# Changes to a minibinder against the Alloscardovia tail terminator

The target was the tail terminator from Alloscardovia.

Target sequence: MQSLTRPQDAEWLLAQEITRLAHVDASANQSTNISGKKPYVWVFQTGCTPVTSVSWQHDFSIDIWAGKDDDYSQVTDVARTIAGYLASLSLQSGEYAWHAPDVMNMYPNPDPQRPHVPRVTLTYSVQLRGESIDF

Starting binder: MPLTAEQRLKAIVLEILRDEKAHYQAVIAQLGDSPEGRRRREAHRRDHESFIAETKARFLRKLAEIRAQ

The two are predicted to dock like this:
């Protein structure tokens, strides 16, 4: 029986890193109470592909809500800060061996479910070593 | 001529070890020379060595299973 690695739960790990670095409420799962009064971040993995026998590329869509109505100044500032930390994640991480970070895009993306709360979306890729599985 | 089970196992393990070395080098190459960067480099070195040791132990166990057949 031949085995390779399996990917880590990078969605949850990345949400923890954003919480730690940017001091914001970032989550992989819960988005039920988004008012714009405080910044909120939702991390959603959009892709997971092997790069080598031990390494995986993880792709993300990262939604950031903050502020009110058509005033995008707060959400844009938060998004720029998060983008900066994510672009340098390999230098900023405490426990995890993130490498090859790539902030691919940052754009306003209004939320039709919350039309009065500004939203900005980041698209991001980064790599991690997988976890061993059986041979 | 097809490879034996032992030859296939060795080829797979060598690929894993080669790729782990490349991963490790890529990770540490991105760290700076600050005290935090040096601590992270040391932590990654220990993790790298642990992964190699575990891979070699799994290789030896699987090899023994093949030879007992």
């Amino acid at each position: 029986m031949q085995s390779l690695t399996r990917p880590q739960d990078a969605e949850w790990l990345l949400a923890q890193e954003i919480t730690r670095l940017a001091h914001v409420d970032a989550s992989a799962n819960q988005s039920t109470n988004i008012s714009g009064k405080k910044p909120y971040v939702w991390v959603f993995q959009t892709g997971c592909t092997p790069v080598t026998s031990v390494s995986w590329q993880h792709d993300f869509s990262i939604d950031i809500w903050a502020g009110k109505d058509d005033d995008y100044s707060q959400v844009t500032d938060v998004a720029r800060t998060i983008a900066g930390y994510l672009a340098s994640l390999s230098l900023q991480s405490g426990e995890y061996a993130w490498h090859a970070p790539d902030v691919m895009n940052m754009y306003p993306n209004p939320d039709p479910q919350r039309p009065h709360v500004p939203r900005v979306t980041l698209t991001y890729s980064v790599q991690l070593r997988g976890e061993s599985i059986d041979f | 001529m097809p490879l034996t089970a032992e030859q296939r196992l060795k080829a797979i393990v060598l690929e894993i070890l080669r790729d782990e070395k490349a991963h490790y080098q890529a990770v540490i190459a991105q760290l700076g020379d600050s005290p935090e960067g040096r601590r992270r480099r040391e932590a990654h070195r220990r993790d790298h060595e642990s992964f190699i040791a575990e891979t070699k132990a799994r290789f030896l166990r699987k090899l023994a299973e093949i030879r007992a057949q």

All structures and effects on binding here are a prediction model's informed guesses, not measurements.

## Val27Ala + Asp47Ala + Phe51His

In the starting binder, Val27 lay against target Ala97 and His99, Asp47 formed a salt bridge with target Arg129, and Phe51 rested on target Val54 and Arg129. Carrying these changes, the binder was predicted to be weaker than the starting design, which was retained. The variant could not be placed reliably, perhaps because it gave up both a charge pair and hydrophobic surface.

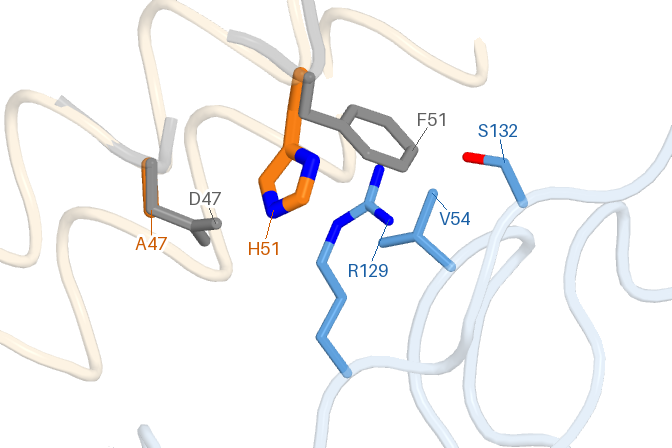
Phe51His and Asp47Ala near target Val54, Arg129 and Ser132, with old side chains gray, new ones orange and target residues blue. In every panel, a dashed line is a polar contact in that particular model; the text counts only contacts that most of the models share.

## His44Thr + Arg58Asn

Binder His44 touched target Ala97, while Arg58 hydrogen-bonded to the target's Ile133 backbone and lay against its Phe135. The variant brought no clear predicted gain or loss and was not kept. Thr44 made no lasting contact, but Asn58 preserved both of arginine's, and binder Phe51 and Glu54 reached target Ser132, possibly compensating.

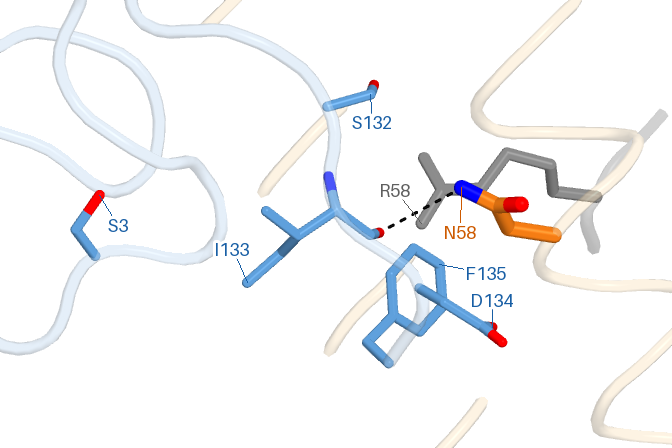
Arg58Asn beside target Ser132, Ile133 and Phe135.

## Asp47Gln + Arg58Asn

Binder Asp47 paired with target Arg129, and Arg58 met target Ile133 and Phe135. With both changes in place, predicted binding fell sharply. No dependable binding mode emerged. Since Asn58 had been tolerated in the previous variant, losing the negative charge at 47 was the likelier cause.

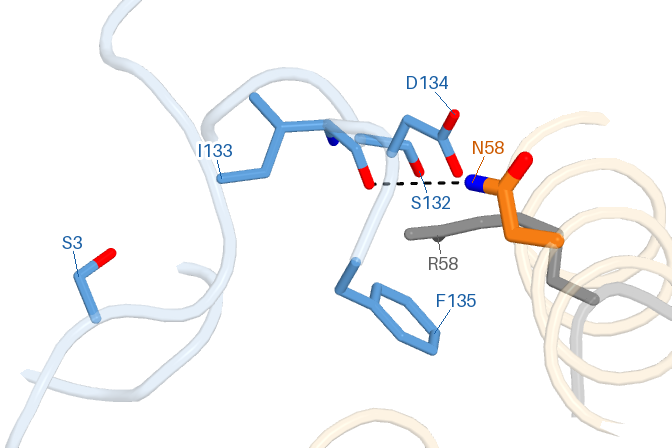
Arg58Asn with target Ser3 and Ser132 through Phe135.

## His23Gly + Val27Leu + Phe51Tyr

Binder His23 and Phe51 both touched target Arg129, Phe51 also met target Val54, and Val27 covered target Ala97 and His99. When these changes were applied, computed binding went down. The binder's position became uncertain. Glycine may have loosened the first helix, or the larger side chains may have crowded the interface.

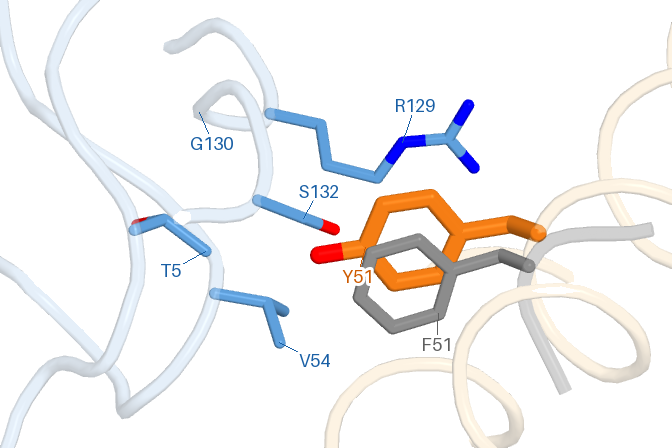
Phe51Tyr near target Val54, Arg129 and Gly130.

## Val27Ile + Asp47Trp

Binder Val27 sat against target Ala97 and His99, and Asp47 balanced the charge of target Arg129. Carrying isoleucine and tryptophan there, the binder was predicted to be far weaker. It had no reliable placement, plausibly because a bulky neutral ring could not replace the salt bridge.

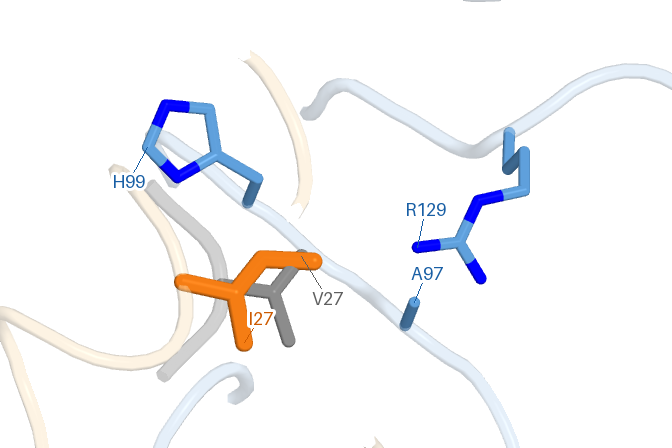
Val27Ile near target Ala97, His99 and Arg129.

## Ile12Glu + Val27Glu + Arg40Met

Binder Ile12 had no consistent partner, and Val27 touched target Ala97 and His99. Binder Arg40 hydrogen-bonded to the target backbone from Leu91 to Ser93. The variant was dropped, with much worse modelled binding. Its contacts were unresolved, but burying a charge at 27 or removing hydrogen-bond donors at 40 could each have been costly.

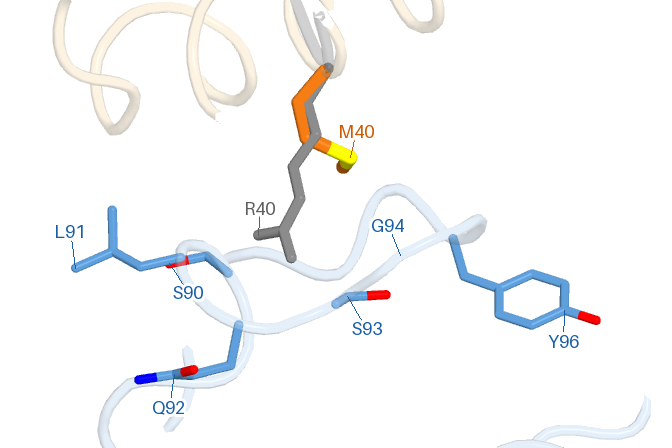
Arg40Met, overlaid on the earlier design's pose, near target Ser90 through Gly94.

## Arg40Ser + Asp47Glu

Binder Arg40 held the target's Leu91 to Ser93 backbone, and Asp47 paired with target Arg129. With these changes in place, expected binding fell steeply. No trustworthy arrangement was found. Serine may have been too short to reach the backbone, and glutamate, though still acidic, too long for the original geometry.

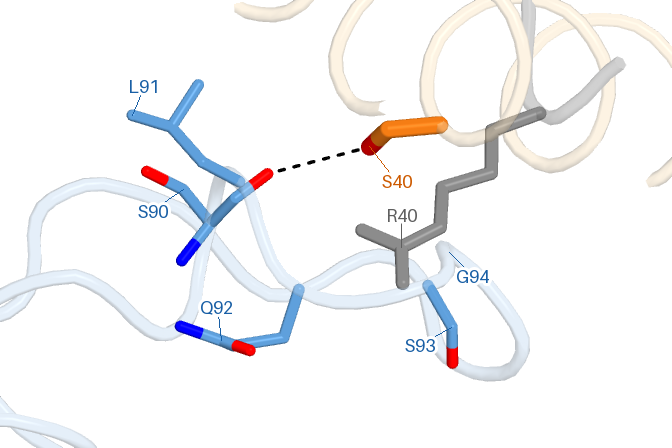
Arg40Ser near target Leu91, Gln92 and Ser93.

## Gln30Thr + Asp47Trp

Binder Gln30 hydrogen-bonded to target Ser90 and touched target His99, while Asp47 bridged to target Arg129. When both were changed, predicted binding went far down. The complex was again poorly defined with tryptophan at 47, which pointed to that change without clearing threonine.

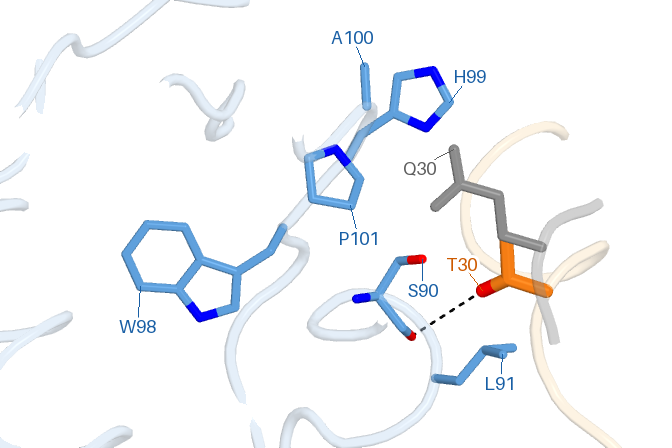
Gln30Thr near target Ser90, His99 and Ala100.

## Gln30Glu + Arg40Lys

Binder Gln30 contacted target Ser90 and His99. Binder Arg40 bonded to the target's Leu91 to Ser93 backbone but sat near a like charge, target Arg20. Carrying these changes, the binder was predicted to be stronger and became the best design so far.

Glu30 kept glutamine's contacts and added a hydrogen bond to the target's Ala100 backbone. Lys40 touched target Leu91 and bonded to target Ser93 and Gly94, without the close approach to Arg20. Either the new bonds or reduced repulsion may have helped.

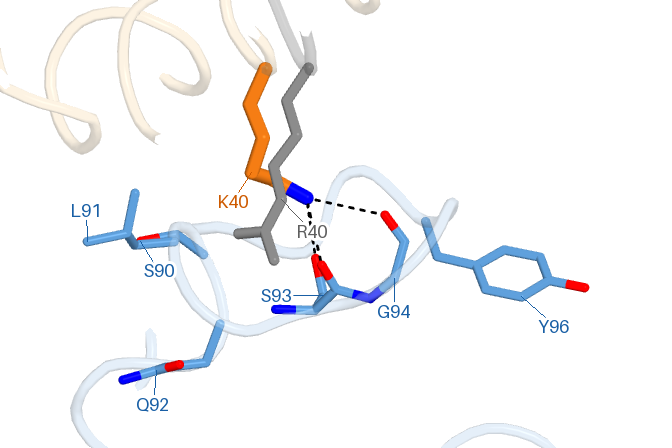
Arg40Lys near target Leu91, Ser93 and Gly94.

## Val13Leu + Ile16Leu

Binder Val13 and Ile16 both met target Phe135, and Ile16 also touched target Leu4 and Val54. The variant was about even in predicted binding and was set aside. Leu13 only grazed Phe135, and Leu16 traded target Val54 for Ser53. Binder Thr55 and Phe59 gained contact with Phe135, suggesting that this hydrophobic patch could rearrange.

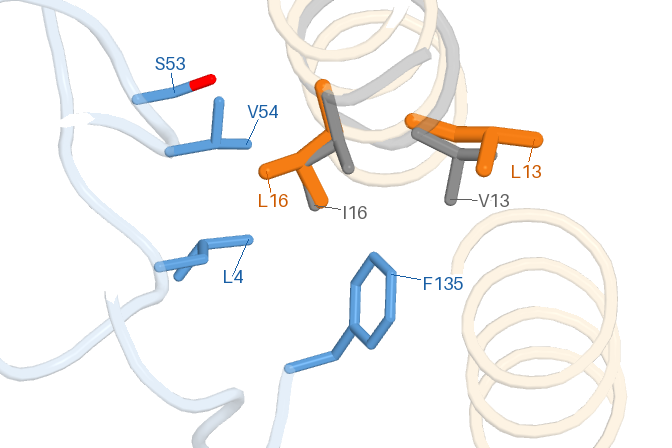
Ile16Leu and Val13Leu near target Leu4, Ser53, Val54 and Phe135.

## Met1Ser + His23Trp

Binder Met1 had no stable target contact, and His23 lay against target His99 and Arg129. With these changes in place, predicted binding rose, making this the best design so far. Trp23 kept both partners and added target Ser55, Gln127 and Leu128, while binder Arg58 reached target Ser132. As Ser1 remained unengaged, the larger ring's coverage of the target's strands probably explained the gain.

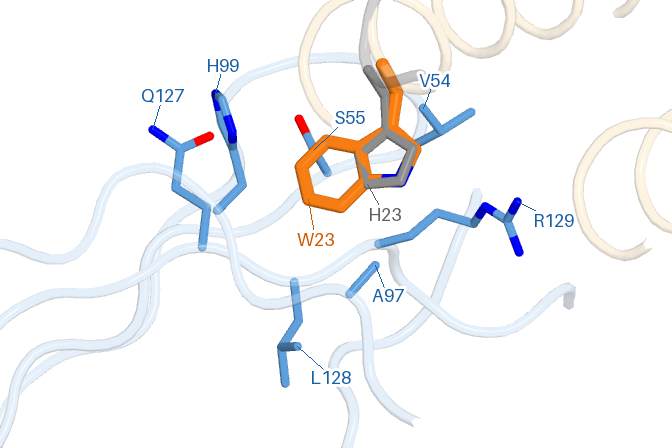
His23Trp against target Ser55, His99 and Gln127 through Arg129.

## Val27Asp + Leu31Trp + Lys62Leu

Binder Val27 touched target Ala97, Leu31 brushed target Ser90 and Leu91, and Lys62 lay along target Phe135. When these changes were applied, modelled binding dropped greatly. Trp31 and Leu62 kept similar contacts, while Asp27 left Ala97 and hydrogen-bonded to target His99. That bond may not have repaid the cost of stripping water from a carboxylate.

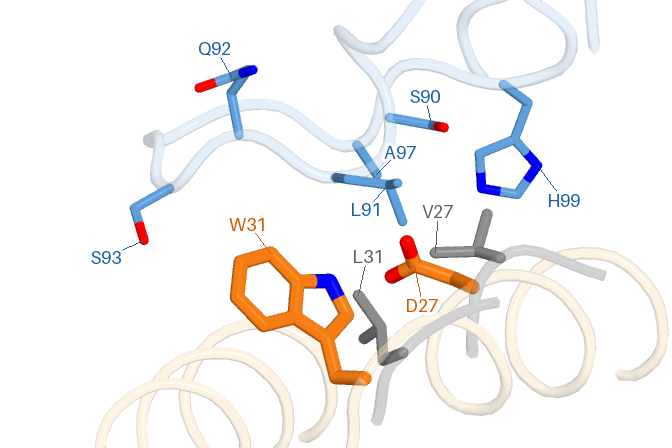
Val27Asp and Leu31Trp near target Ser90, Leu91, Ala97 and His99.

## Ile12Leu + Glu30Arg

Binder Ile12 now rested on target Leu4 and Phe135, and Glu30 hydrogen-bonded to target Ser90. Carrying these changes, the binder was expected to be weaker than the best design so far. Both new residues kept the same partners, so their contacts did not explain the decline, though binder Arg58 lost a hydrogen bond to target Ser132.

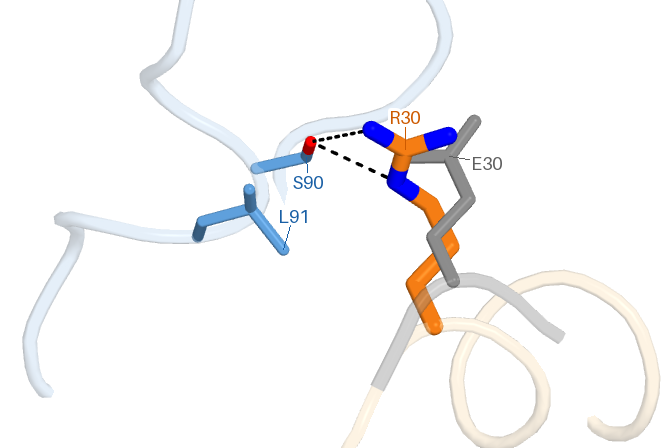
Glu30Arg beside target Ser90 and Leu91.

## Glu30Arg + Leu31Glu + Phe51Val

Binder Glu30 bonded to target Ser90, Leu31 skimmed target Ser90 and Leu91, and Phe51 covered target Val54 and Arg129. The variant was discarded, with far worse predicted binding. Arg30 switched to target His99, Glu31 hardly reached Ser90, and Val51 only grazed Arg129. Binder Ile16 also lost Val54, so uncovering that hydrophobic residue probably contributed.

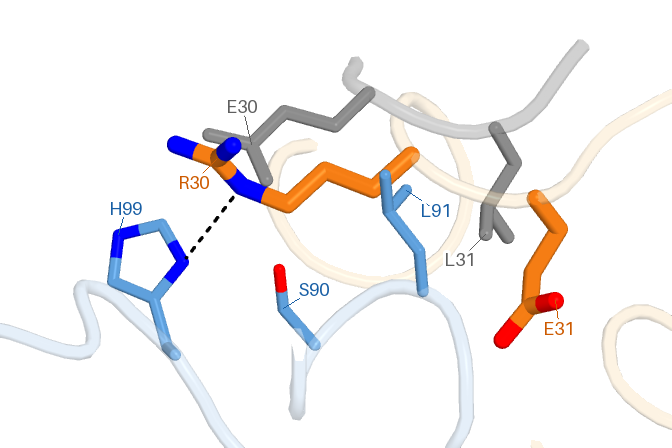
Glu30Arg and Leu31Glu near target Ser90, Leu91 and His99.

## Val13Ala + Glu30Ser + Arg46Ala

Binder Val13 touched target Phe135, Glu30 bonded to target Ser90, and Arg46 had no regular partner. With these changes in place, computed binding rose, and the variant became the best design so far.

Ala13 still met Phe135, Ser30 gave up the hydrogen bond and just brushed target His99, and Ala46 stayed unengaged. Binder Leu31 settled against Ser90 and binder Phe59 against Phe135. Smaller side chains may have let neighbours fit closer, although no single change could be credited.

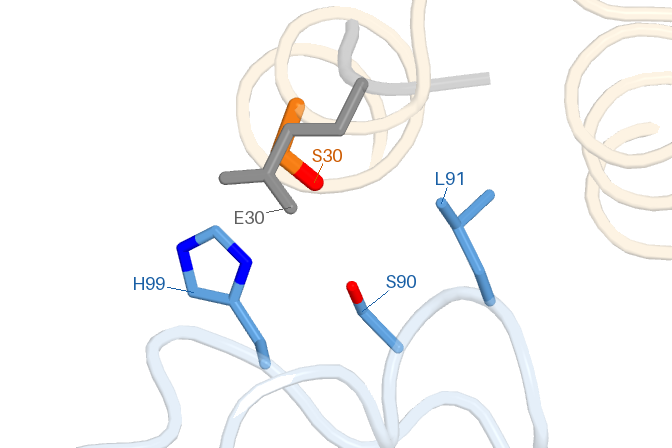
Glu30Ser near target Ser90, Leu91 and His99.

## Glu20Ile + Arg58Tyr

Binder Glu20 formed a salt bridge with target Arg129, while Arg58 hydrogen-bonded to target Ser132 and Ile133 and touched target Phe135. When both were changed, predicted binding went down sharply. Ile20 met target Val54 and Tyr58 met target Leu4 and Phe135, but the polar links vanished, and binder Leu9, Ile12 and Ala13 lost Phe135. The new hydrophobic contacts apparently could not compensate.

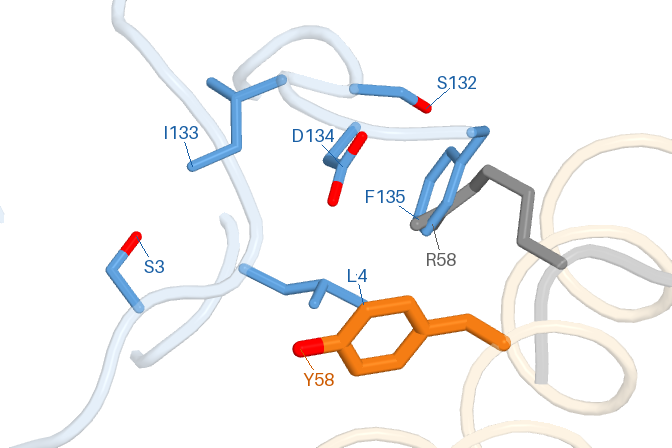
Arg58Tyr near target Leu4, Ser132, Ile133 and Phe135.

## Ala13Val + Trp23Tyr

Binder Ala13 touched target Phe135, and Trp23 spanned target Ser55, His99 and Gln127 through Arg129. Carrying these changes, the binder was predicted to be weaker. Tyr23 covered most of that surface and hydrogen-bonded to the target backbone at Ala97, Gln127 and Arg129. Val13 retained Phe135, but binder Phe59 lost it. The smaller ring or the bulkier valine may have outweighed the added bonds.

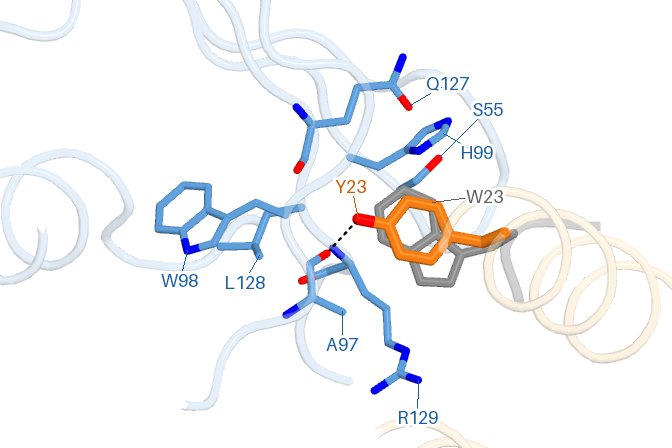
Trp23Tyr near target Ala97, His99, Gln127 and Arg129.

## Leu31Lys + Asp47Glu

Binder Leu31 lay against target Ser90 and Leu91, and Asp47 paired with target Arg129. The variant was dropped, its modelled binding much worse. Lys31 exchanged its packing for a bond to the Ser90 backbone, while Glu47 lost the salt bridge and only skimmed target Glu95 and Arg129. As with the earlier glutamate, charge alone seemed insufficient at 47.

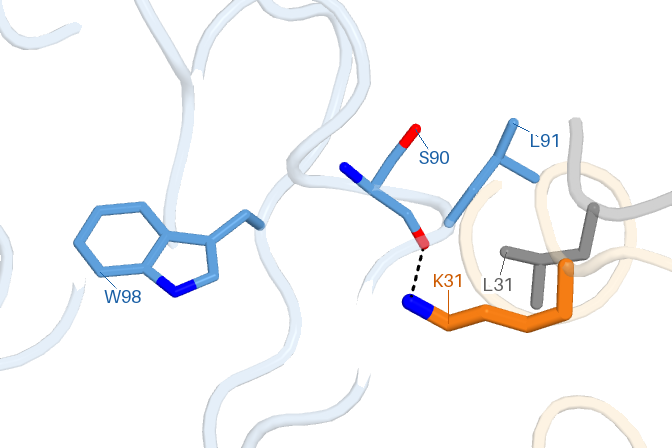
Leu31Lys near target Ser90, Leu91 and Trp98.

## Gly37Tyr + Lys40Thr + Arg58Trp

Binder Gly37 lightly touched target Leu91, Lys40 bonded to target Ser93 and Gly94, and Arg58 engaged target Ser132, Ile133 and Phe135. With these changes in place, predicted binding fell. Tyr37 rested on Leu91 and Trp58 on Phe135, but the hydrogen bonds from 40 and 58 disappeared. Binder Leu9, Ile12 and Ala13 again lost Phe135, suggesting that an aromatic ring at 58 disturbed that cluster.

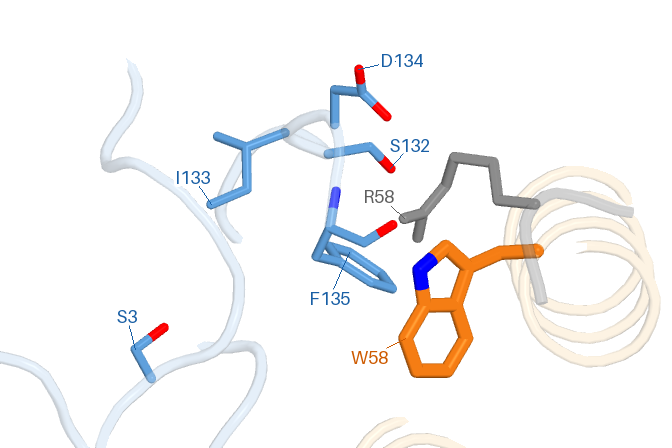
Arg58Trp near target Ser132, Ile133 and Phe135.

## Met1Ser + Val13Ala + His23Trp + Gln30Ser + Arg40Lys + Arg46Ala

The best design overall carried these changes from the start. It was predicted to bind far better than the starting binder, with a confidently modelled interface.

Final binder: SPLTAEQRLKAIALEILRDEKAWYQAVIASLGDSPEGRRKREAHRADHESFIAETKARFLRKLAEIRAQ

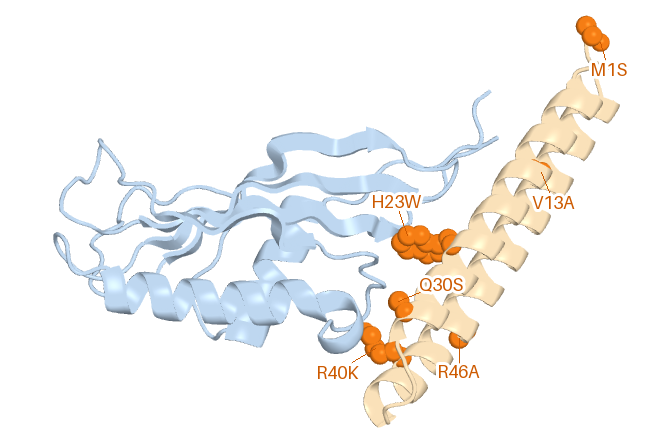
The final complex, with the target pale blue, the binder pale orange and side chains that differ from the start as orange spheres.

## What the predictions favored

Around target Arg129, the predictions favored acidic binder residues, Glu20 and Asp47, alongside the broad rings of Trp23 and Phe51. Binder Val27 supplied a compact hydrophobic contact with target Ala97 and His99. Every variant that altered 27, 47 or 51 had worse predicted binding, though always in company with other changes.

Target Phe135 was best served by a hydrophobic cluster of binder Leu9, Ile12, Ala13, Ile16 and Phe59, flanked by Lys62 and a polar hydrogen-bonding residue at 58. Elsewhere, the favored binder used Lys40 to bond to the target's Ser93 and Gly94 loop, Leu31 to cover target Ser90 and Leu91, and a small serine at 30. Binder Asp19 bonded to target Ser53 but was never varied.

The predictions argued against removing or lengthening the binder's acid at 47, placing charges at 27 or 31, shrinking 51, putting short or nonpolar residues at 40, and introducing aromatic rings at 58.